The target is a TraR/DksA family transcriptional regulator from Vibrio.

Target sequence: MDLNHFETRVHEELTRTLANLHDTKTLLSQPVVKSSDCCDNADQVQQQYQLNTIITRLNARLKALNIAKVKLINEEYGYCQECGDDIEPARLVFDVTSTHCITCQTKKEMSQHLYAH

Starting minibinder sequence: SEEDDMMWEALILNIREEARKVPGNEELTRRASRVAAKAKRAIEEGMDEEEEDELFDEATELLFELIQAHEAQQNQ

The two are predicted to dock like this:
């Protein structure tokens, strides 16, 4: 497994995600122009709701990326959180923040289906 | 929670790692130390949800500024 590749990807994704978070917060902080038109006011509320939803998603991504970066620094990256075996490289190529191997991820998903009916 | 503690520990380490790359910036270095101290207290003593959200916002903004400062040094 080429750890330099994943280190670069985690850094790039972290940087891009931080920039997106900054930009989204900047949009959210812009002054609201009050209007006598109720449709314009409803549109502004909908935009704020959408921006906050984006921020929630970006924050979750940042948490995962920060953990992945620290695992790379500590030479702990690429091991399944459940069983300790190597995570398949193809999973890490698809999602650099993957925490489980295919086997453990499948067991987790099957267990959730069984309990949820 | 254990997952929140792991996230705070990761964020502290990431901030310290990036701060070492820009040692000449005293303002960012001081902020890095202050945020790290707050995060350690959150792990050890707990913190309410609003305070955690504010600290997370402060920490992620600082991390962004540290990365930007390092990239600016490399492009000179």
């Amino acid at each position: 497994m080429d750890l330099n590749h994943f280190e670069t990807r985690v850094h790039e994704e972290l940087t891009r995600t931080l920039a997106n978070l900054h930009d989204t917060k900047t949009l959210l902080s812009q002054p609201v122009v009050k209007s006598s038109d109720c449709c314009d006011n409803a549109d502004q509320v909908q935009q704020q709701y959408q921006l906050n939803t984006i921020i929630t998603r970006l924050n979750a991504r940042l948490k995962a990326l920060n953990i992945a970066k620290v695992k790379l620094i500590n030479e702990e990256y690429g091991y399944c959180q459940e069983c300790g075996d190597d995570i398949e490289p193809a999973r890490l190529v698809f999602d650099v923040t993957s925490t489980h191997c295919i086997t453990c991820q499948t067991k987790k998903e099957m267990s959730q289906h069984l309990y949820a009916h | 929670s254990e997952e929140d503690d792991m996230m705070w520990e990761a964020l502290i380490l990431n901030i310290r790692e990036e701060a070492r790359k820009v040692p000449g910036n005293e303002e960012l270095t001081r902020r890095a130390s202050r945020v790290a101290a707050k995060a350690k207290r959150a792990i050890e003593e707990g913190m309410d949800e609003e305070e955690e959200d504010e600290l997370f916002d402060e920490a992620t903004e600082l991390l962004f500024e540290l990365i930007q400062a390092h990239e600016a040094q490399q492009n000179q």

All structures and effects on binding described here came from computation, not from measurement.

The first step was p.Leu13Ile + p.Thr60Asn. The binder's Leu13, in helix 1, had grazed the target's Val70, while Thr60, in helix 3, had rested against the target's Leu18 and Leu62. Predicted affinity rose, and this design became the incumbent. Ile13 sat more fully against Val70, and Asn60 kept both leucine contacts. The branched isoleucine may have fitted the small hydrophobic valine better, but neither mutation was tested alone.

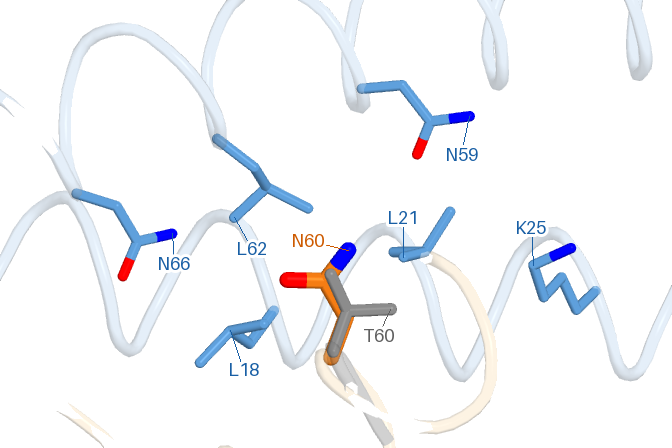
The binder's p.Thr60Asn near target Leu18 and Leu62, with the old side chain gray, the new one orange and target residues blue. Only one of the repeated predictions is pictured each time, with dashes for its possible hydrogen bonds; only those that persist from model to model count as bonds in the text.

Next came p.Ala10Leu + p.Asn60Phe. Ala10 had lain against the target's Asn66, Ile67 and Val70, and Asn60 against its Leu18 and Leu62. The variant was a poorer predicted binder and was dropped. Phe60 additionally reached target Leu21, but Leu10 no longer touched Asn66, and the binder's Met6 and Phe56 lost target Ile67 and Asn59, respectively. Extra bulk at either site may have shifted the helices, despite the hydrophobic surroundings.

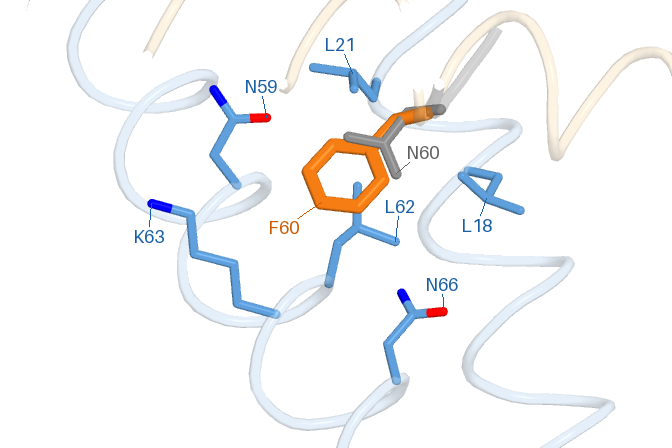
The binder's p.Asn60Phe near target Leu18, Leu21 and Leu62.

In p.Glu3Tyr + p.Asn14Ala, the first mutation replaced a residue with no steady target contact. The second removed an amide that had hydrogen-bonded to the target's Asn66, including its backbone, and leaned on its Lys69. This pair came out behind in the prediction, so the incumbent stayed. Tyr3 met target Lys63 and Ile67, whereas Ala14 only brushed Lys69. An alanine side chain cannot form hydrogen bonds, which may have cost more than the tyrosine added.

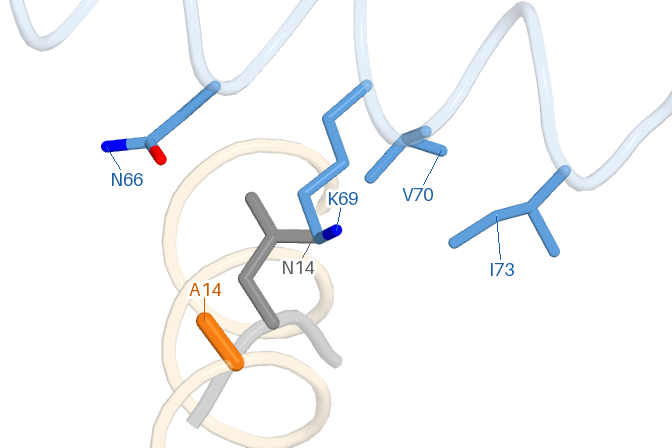
The binder's p.Asn14Ala near target Asn66 and Lys69.

The following step, p.Asn60Gly + p.Leu63Gly, changed neighbors on helix 3. Both had touched the target's Leu18, and Asn60 had also touched its Leu62. Predicted binding was much weaker, and the variant was discarded. The glycines made only marginal contact with those leucines. Removing the side chains probably left this hydrophobic patch poorly covered, and glycine also tends to destabilize helices.

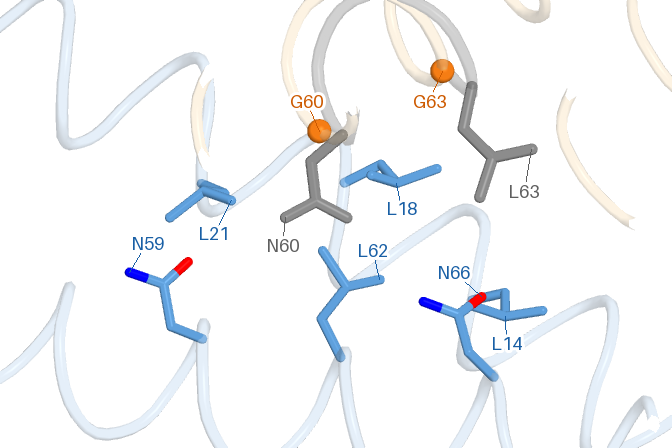
The binder's p.Asn60Gly + p.Leu63Gly near target Leu18 and Leu62.

On helix 1, p.Met7Gln + p.Leu11Val replaced a methionine lying along the target's Lys63 and a leucine touching its Asn66. The result was a better predicted binder and took over as the incumbent. Gln7 retained Lys63 and reached Asn66 with a hydrogen bond, while Val11 largely withdrew from Asn66. Along the helix, Met6 and Glu9 picked up target Val70 as Ala10 and Ile13 left it, and Ile13 met target Ile73. Less hydrophobic bulk beside the polar Asn66 may have let the helix settle differently, although the contributions could not be separated.

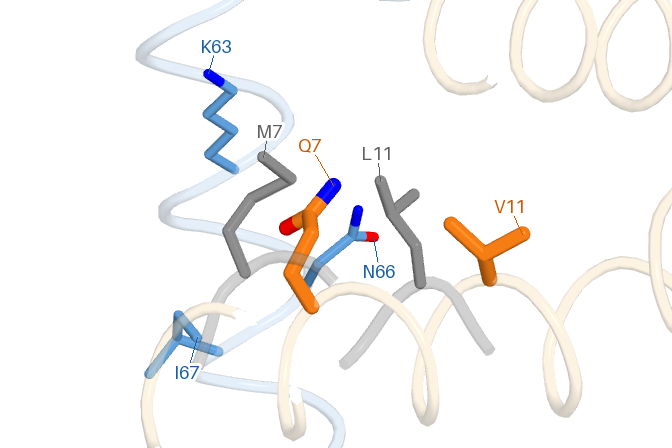
The binder's p.Met7Gln + p.Leu11Val near target Lys63 and Asn66.

Then p.Gln7Arg + p.Glu9Gln altered the binder's new partner for target Lys63 and Asn66, along with the glutamate resting on target Val70. Predicted affinity hardly moved, and the incumbent was kept. Arg7 lost the hydrogen bond and placed positive charge beside Lys63, and Gln9 only skimmed Val70. A new salt bridge from the binder's Asp4 to Lys63 may have offset the repulsion.

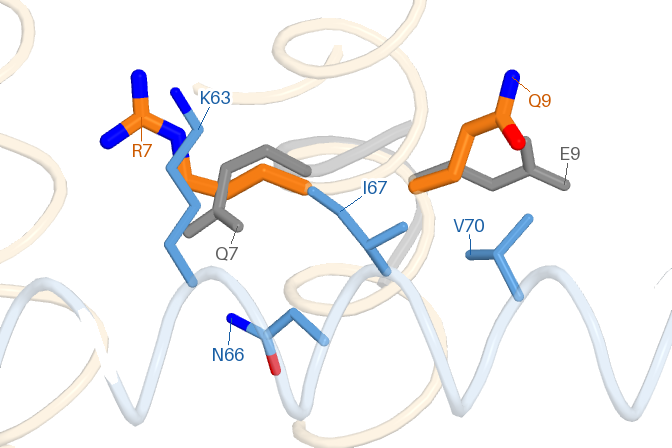
The binder's p.Gln7Arg + p.Glu9Gln near target Lys63, Asn66 and Val70.

The step p.Lys40Glu + p.Phe64Tyr involved a helix 2 lysine without steady target contact and a helix 3 ring covering the target's Leu18, Ala19 and His22. It came out level in the prediction and was not adopted. Glu40 stayed clear of the target, and Tyr64 covered the same residues as phenylalanine. The ring apparently did the work, with little effect from the added hydroxyl.

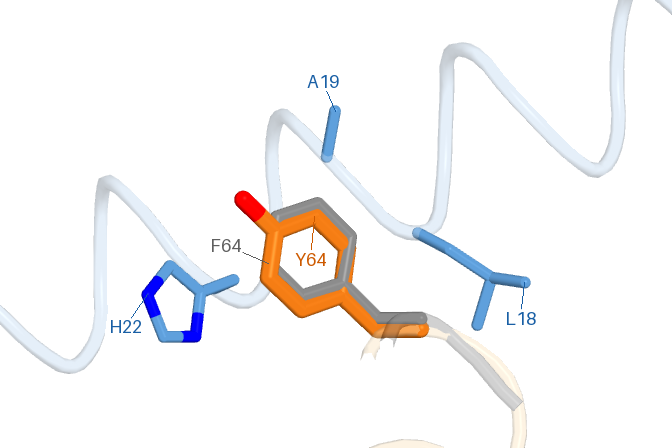
The binder's p.Phe64Tyr near target Leu18, Ala19 and His22.

With p.Leu63Tyr + p.Phe64Ser, that ring changed again, together with the adjacent binder leucine that shared target Leu18. Predicted affinity fell sharply, leaving the incumbent in place. Tyr63 still touched Leu18, but Ser64 lost Leu18 and Ala19 and scarcely reached His22. A small polar side chain probably could not replace the broad aromatic surface, though crowding by Tyr63 may also have contributed.

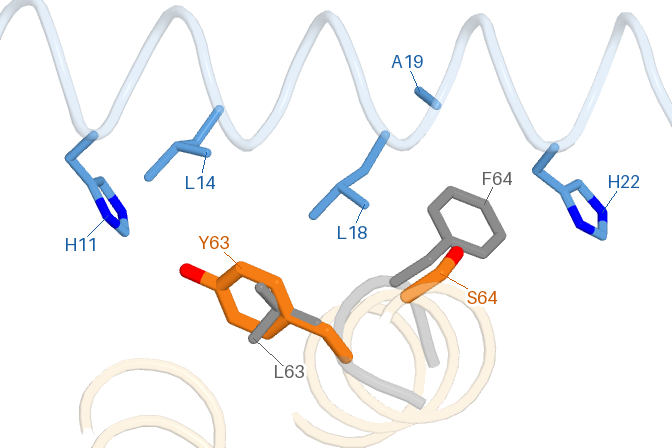
The binder's p.Leu63Tyr + p.Phe64Ser near target Leu18, Ala19 and His22.

The combination p.Gln7Met + p.Phe64Tyr changed the glutamine bonded to target Asn66 and the ring over target Leu18, Ala19 and His22. Predicted binding was about as strong as before, and neither mutation was retained. Met7 touched only target Lys63, and Tyr64 kept Ala19 and His22 but not Leu18. The binder's Asn14 gained a hydrogen bond to target Lys69. Gln7's hydrogen bond thus seemed dispensable, suggesting that Val11 may have mattered in the earlier gain.

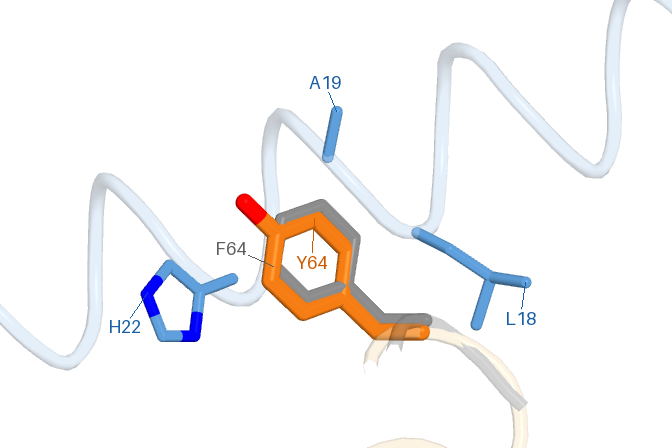
The binder's p.Phe64Tyr beside target Leu18, Ala19 and His22.

In p.Gly46Pro + p.Phe64Tyr, the same ring substitution accompanied a change at a loop glycine with no steady target contact. The variant was neither a better nor a poorer predicted binder, so the incumbent remained. Pro46 stayed off the target, and Tyr64 preserved the phenylalanine's contacts. Any stiffening of the loop by proline brought no evident benefit.

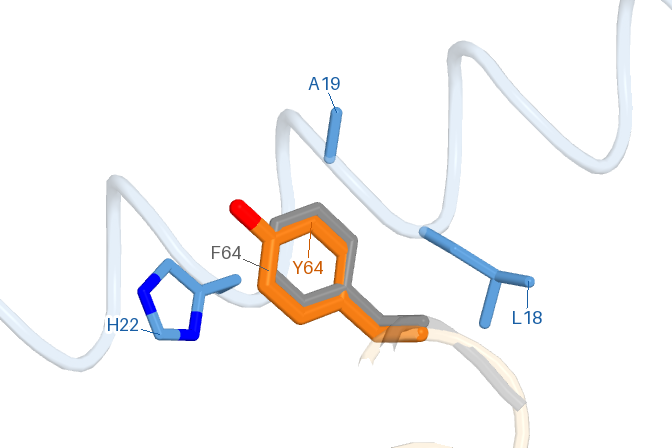
The binder's p.Phe64Tyr with target Leu18, Ala19 and His22 around it.

Back on helix 1, p.Glu9Lys + p.Lys21His replaced the glutamate against target Val70 and a lysine that grazed target His11. Predicted affinity was essentially unchanged, and the pair was set aside. Lys9 made only slight contact with Val70, and His21 had no steady partner. The binder's Asn14 lost its hydrogen bond to target Asn66, while Gln7 gained one to the backbone of target Lys63. Tolerance of a charge reversal suggested that position 9 was peripheral.

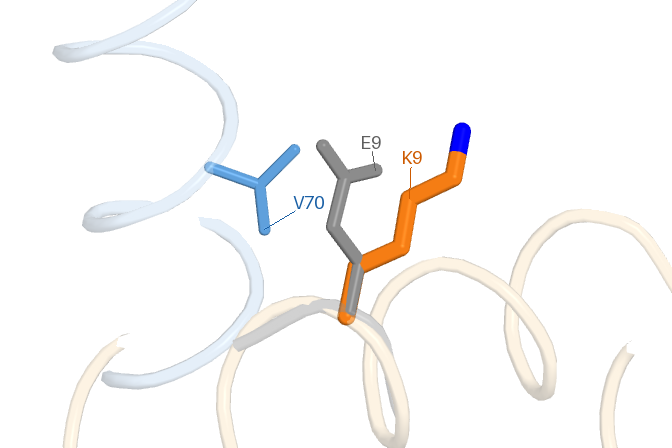
The binder's p.Glu9Lys near target Val70.

Another step, p.Gln7Met + p.Glu71Lys, changed the glutamine touching target Lys63 and Asn66 and a helix 3 glutamate just within reach of target Thr15. The prediction put it on a par with the incumbent, which stayed. Met7 again kept only Lys63, and the binder's Lys71 made no steady contact. New links from binder Asp4 to target Lys63 and binder Asn14 to target Lys69 may have compensated for the lost hydrogen bond.

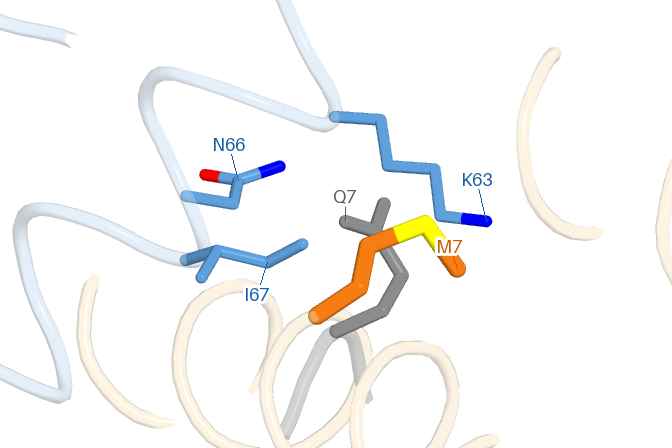
The binder's p.Gln7Met near target Lys63 and Asn66.

The residues replaced in p.Lys21Asn + p.Glu61Asp had only brushed the target, Lys21 at its His11 and Glu61 at its His22. Predicted binding was neither stronger nor weaker, and the mutations were not kept. Asn21 had no steady contact, while Asp61 formed a salt bridge with target Lys25. The binder's Asp57 already paired with that lysine, so a further acid may have had little to add.

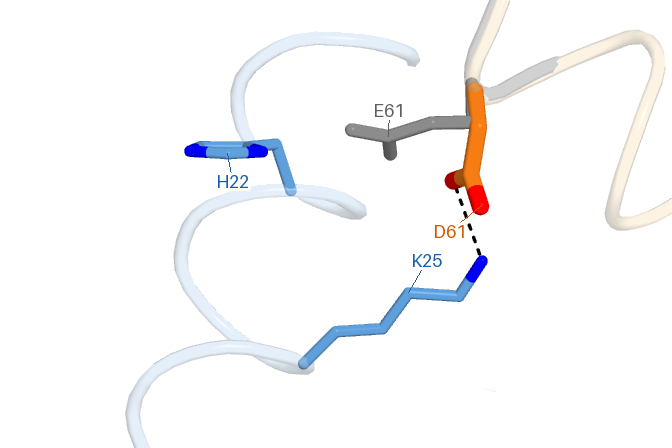
The binder's p.Glu61Asp near target His22 and Lys25.

In p.Phe56Trp + p.Glu61Tyr, both changes fell on helix 3. Phe56 had nestled against the target's Asn59, Leu62 and Lys63, and Glu61 had skimmed its His22. This design drew even in the prediction and did not replace the incumbent. Trp56 kept Leu62 and Lys63 and hydrogen-bonded to Asn59, while Tyr61 remained marginal. The site seemed to accept a larger ring without rewarding it.

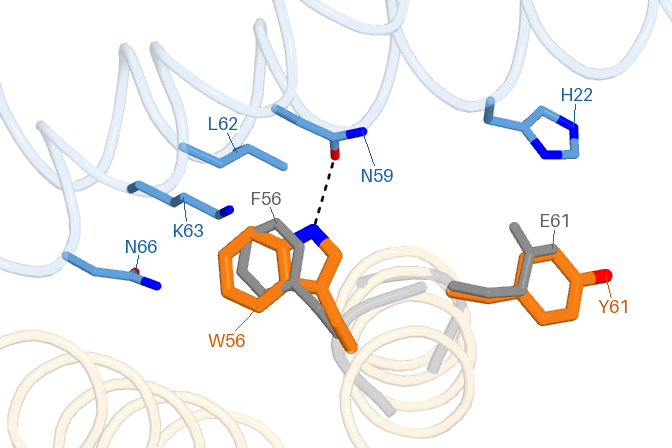
The binder's p.Phe56Trp + p.Glu61Tyr near target His22, Asn59, Leu62 and Lys63.

Near the binder's N-terminus, p.Glu3Tyr + p.Met6Phe replaced a glutamate grazing target Ile67 and Gln81 and a methionine spanning target Ile67, Val70 and Lys71. Predicted affinity held roughly steady, and the incumbent stood. Tyr3 met target Lys63, and Phe6 kept only Ile67. The binder's Ala10 and Ile13 regained Val70, perhaps balancing losses that included Asn14's hydrogen bond to target Asn66. Tyr3 being tolerated here pointed to Ala14 as the likelier cause of the earlier decline.

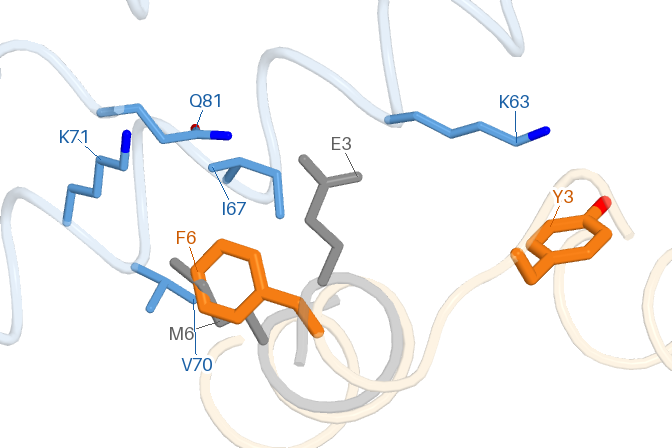
The binder's p.Glu3Tyr + p.Met6Phe near target Lys63, Ile67, Val70 and Lys71.

The pairing p.Gln7Arg + p.Glu71His revisited the glutamine at target Lys63 and Asn66 and the glutamate at the edge of target Thr15. It was a comparable predicted binder and was not carried forward. His71 found no steady partner. Arg7 again brought like charge close to Lys63, and the binder's Asp4 again bridged to that lysine, possibly softening the penalty.

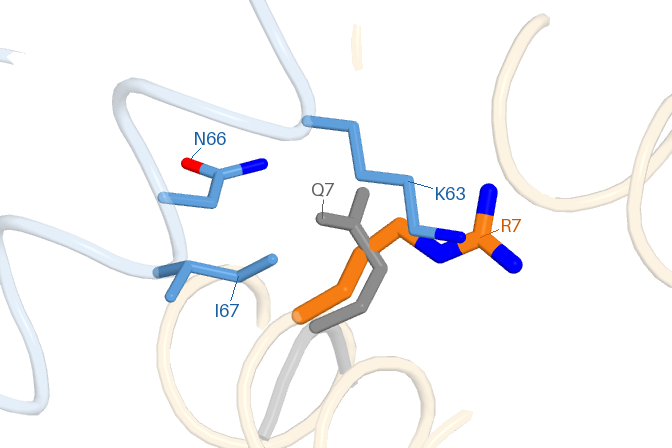
The binder's p.Gln7Arg near target Lys63 and Asn66.

In p.Gln7Tyr + p.Asn14Glu, both original amides had hydrogen-bonded to the target's Asn66, and Gln7 had also touched its Lys63. The variant came out far behind in the prediction and was dropped. Tyr7 lay against Lys63 and Asn66, while Glu14 touched target Leu14 and formed a salt bridge with target Lys69. Neither hydrogen-bonded to Asn66, and the binder's Phe56 lost target Leu62 and Lys63. Each amide's bond had been lost before without penalty, so losing them together, or crowding by Tyr7, may have been responsible.

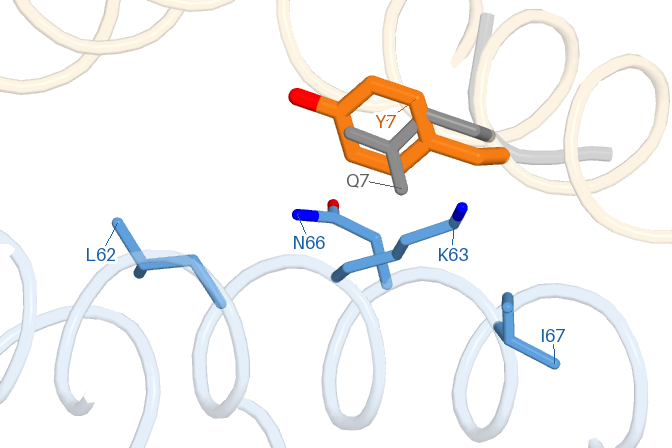
The binder's p.Gln7Tyr near target Leu62, Lys63 and Asn66.

The best design overall was the incumbent carrying p.Met7Gln + p.Leu11Val + p.Leu13Ile + p.Thr60Asn. It was a better predicted binder than the starting design, and its interface was modelled with confidence.

Final sequence: SEEDDMQWEAVIINIREEARKVPGNEELTRRASRVAAKAKRAIEEGMDEEEEDELFDEANELLFELIQAHEAQQNQ

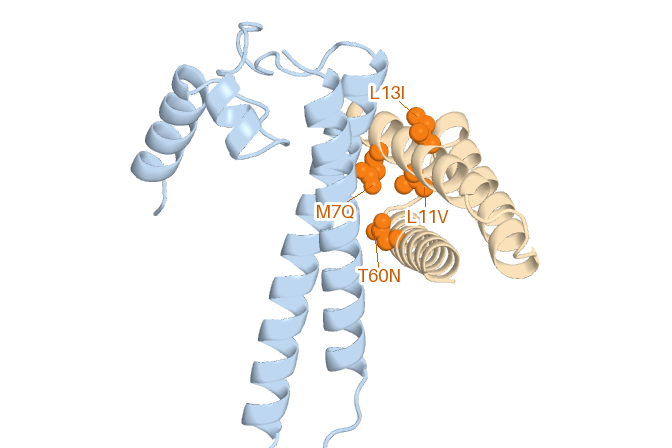
The whole final complex, with the target pale blue, the binder pale orange and side chains that differ from the start as orange spheres.

For this target, the predictions favored a binder whose helix 3 covered the hydrophobic patch around target Leu18 and Leu62. That meant phenylalanine or tyrosine at binder position 64, leucine at 63, a compact residue such as asparagine at 60, and phenylalanine or tryptophan at 56. The binder's Asp57 paired with target Lys25, and its Ile67 touched target Thr15, though neither was varied.

On helix 1, the predictions favored keeping Asn14 beside target Asn66, a small Ala10, and Val11 together with a flexible glutamine, methionine or arginine at 7. The binder's Met6 and Ile13 supplied hydrophobic contact along target Ile67, Val70 and Ile73, and its Glu17 paired with target Lys69. Changes at binder positions 9, 21, 40, 46, 61 and 71 made little predicted difference.

The combinations to avoid, according to the predictions, were those that stripped side chains from the Leu18 patch, added bulk at binder positions 10 and 60, or replaced Asn14. Because every step changed a pair of residues, these preferences for individual positions remained inferences.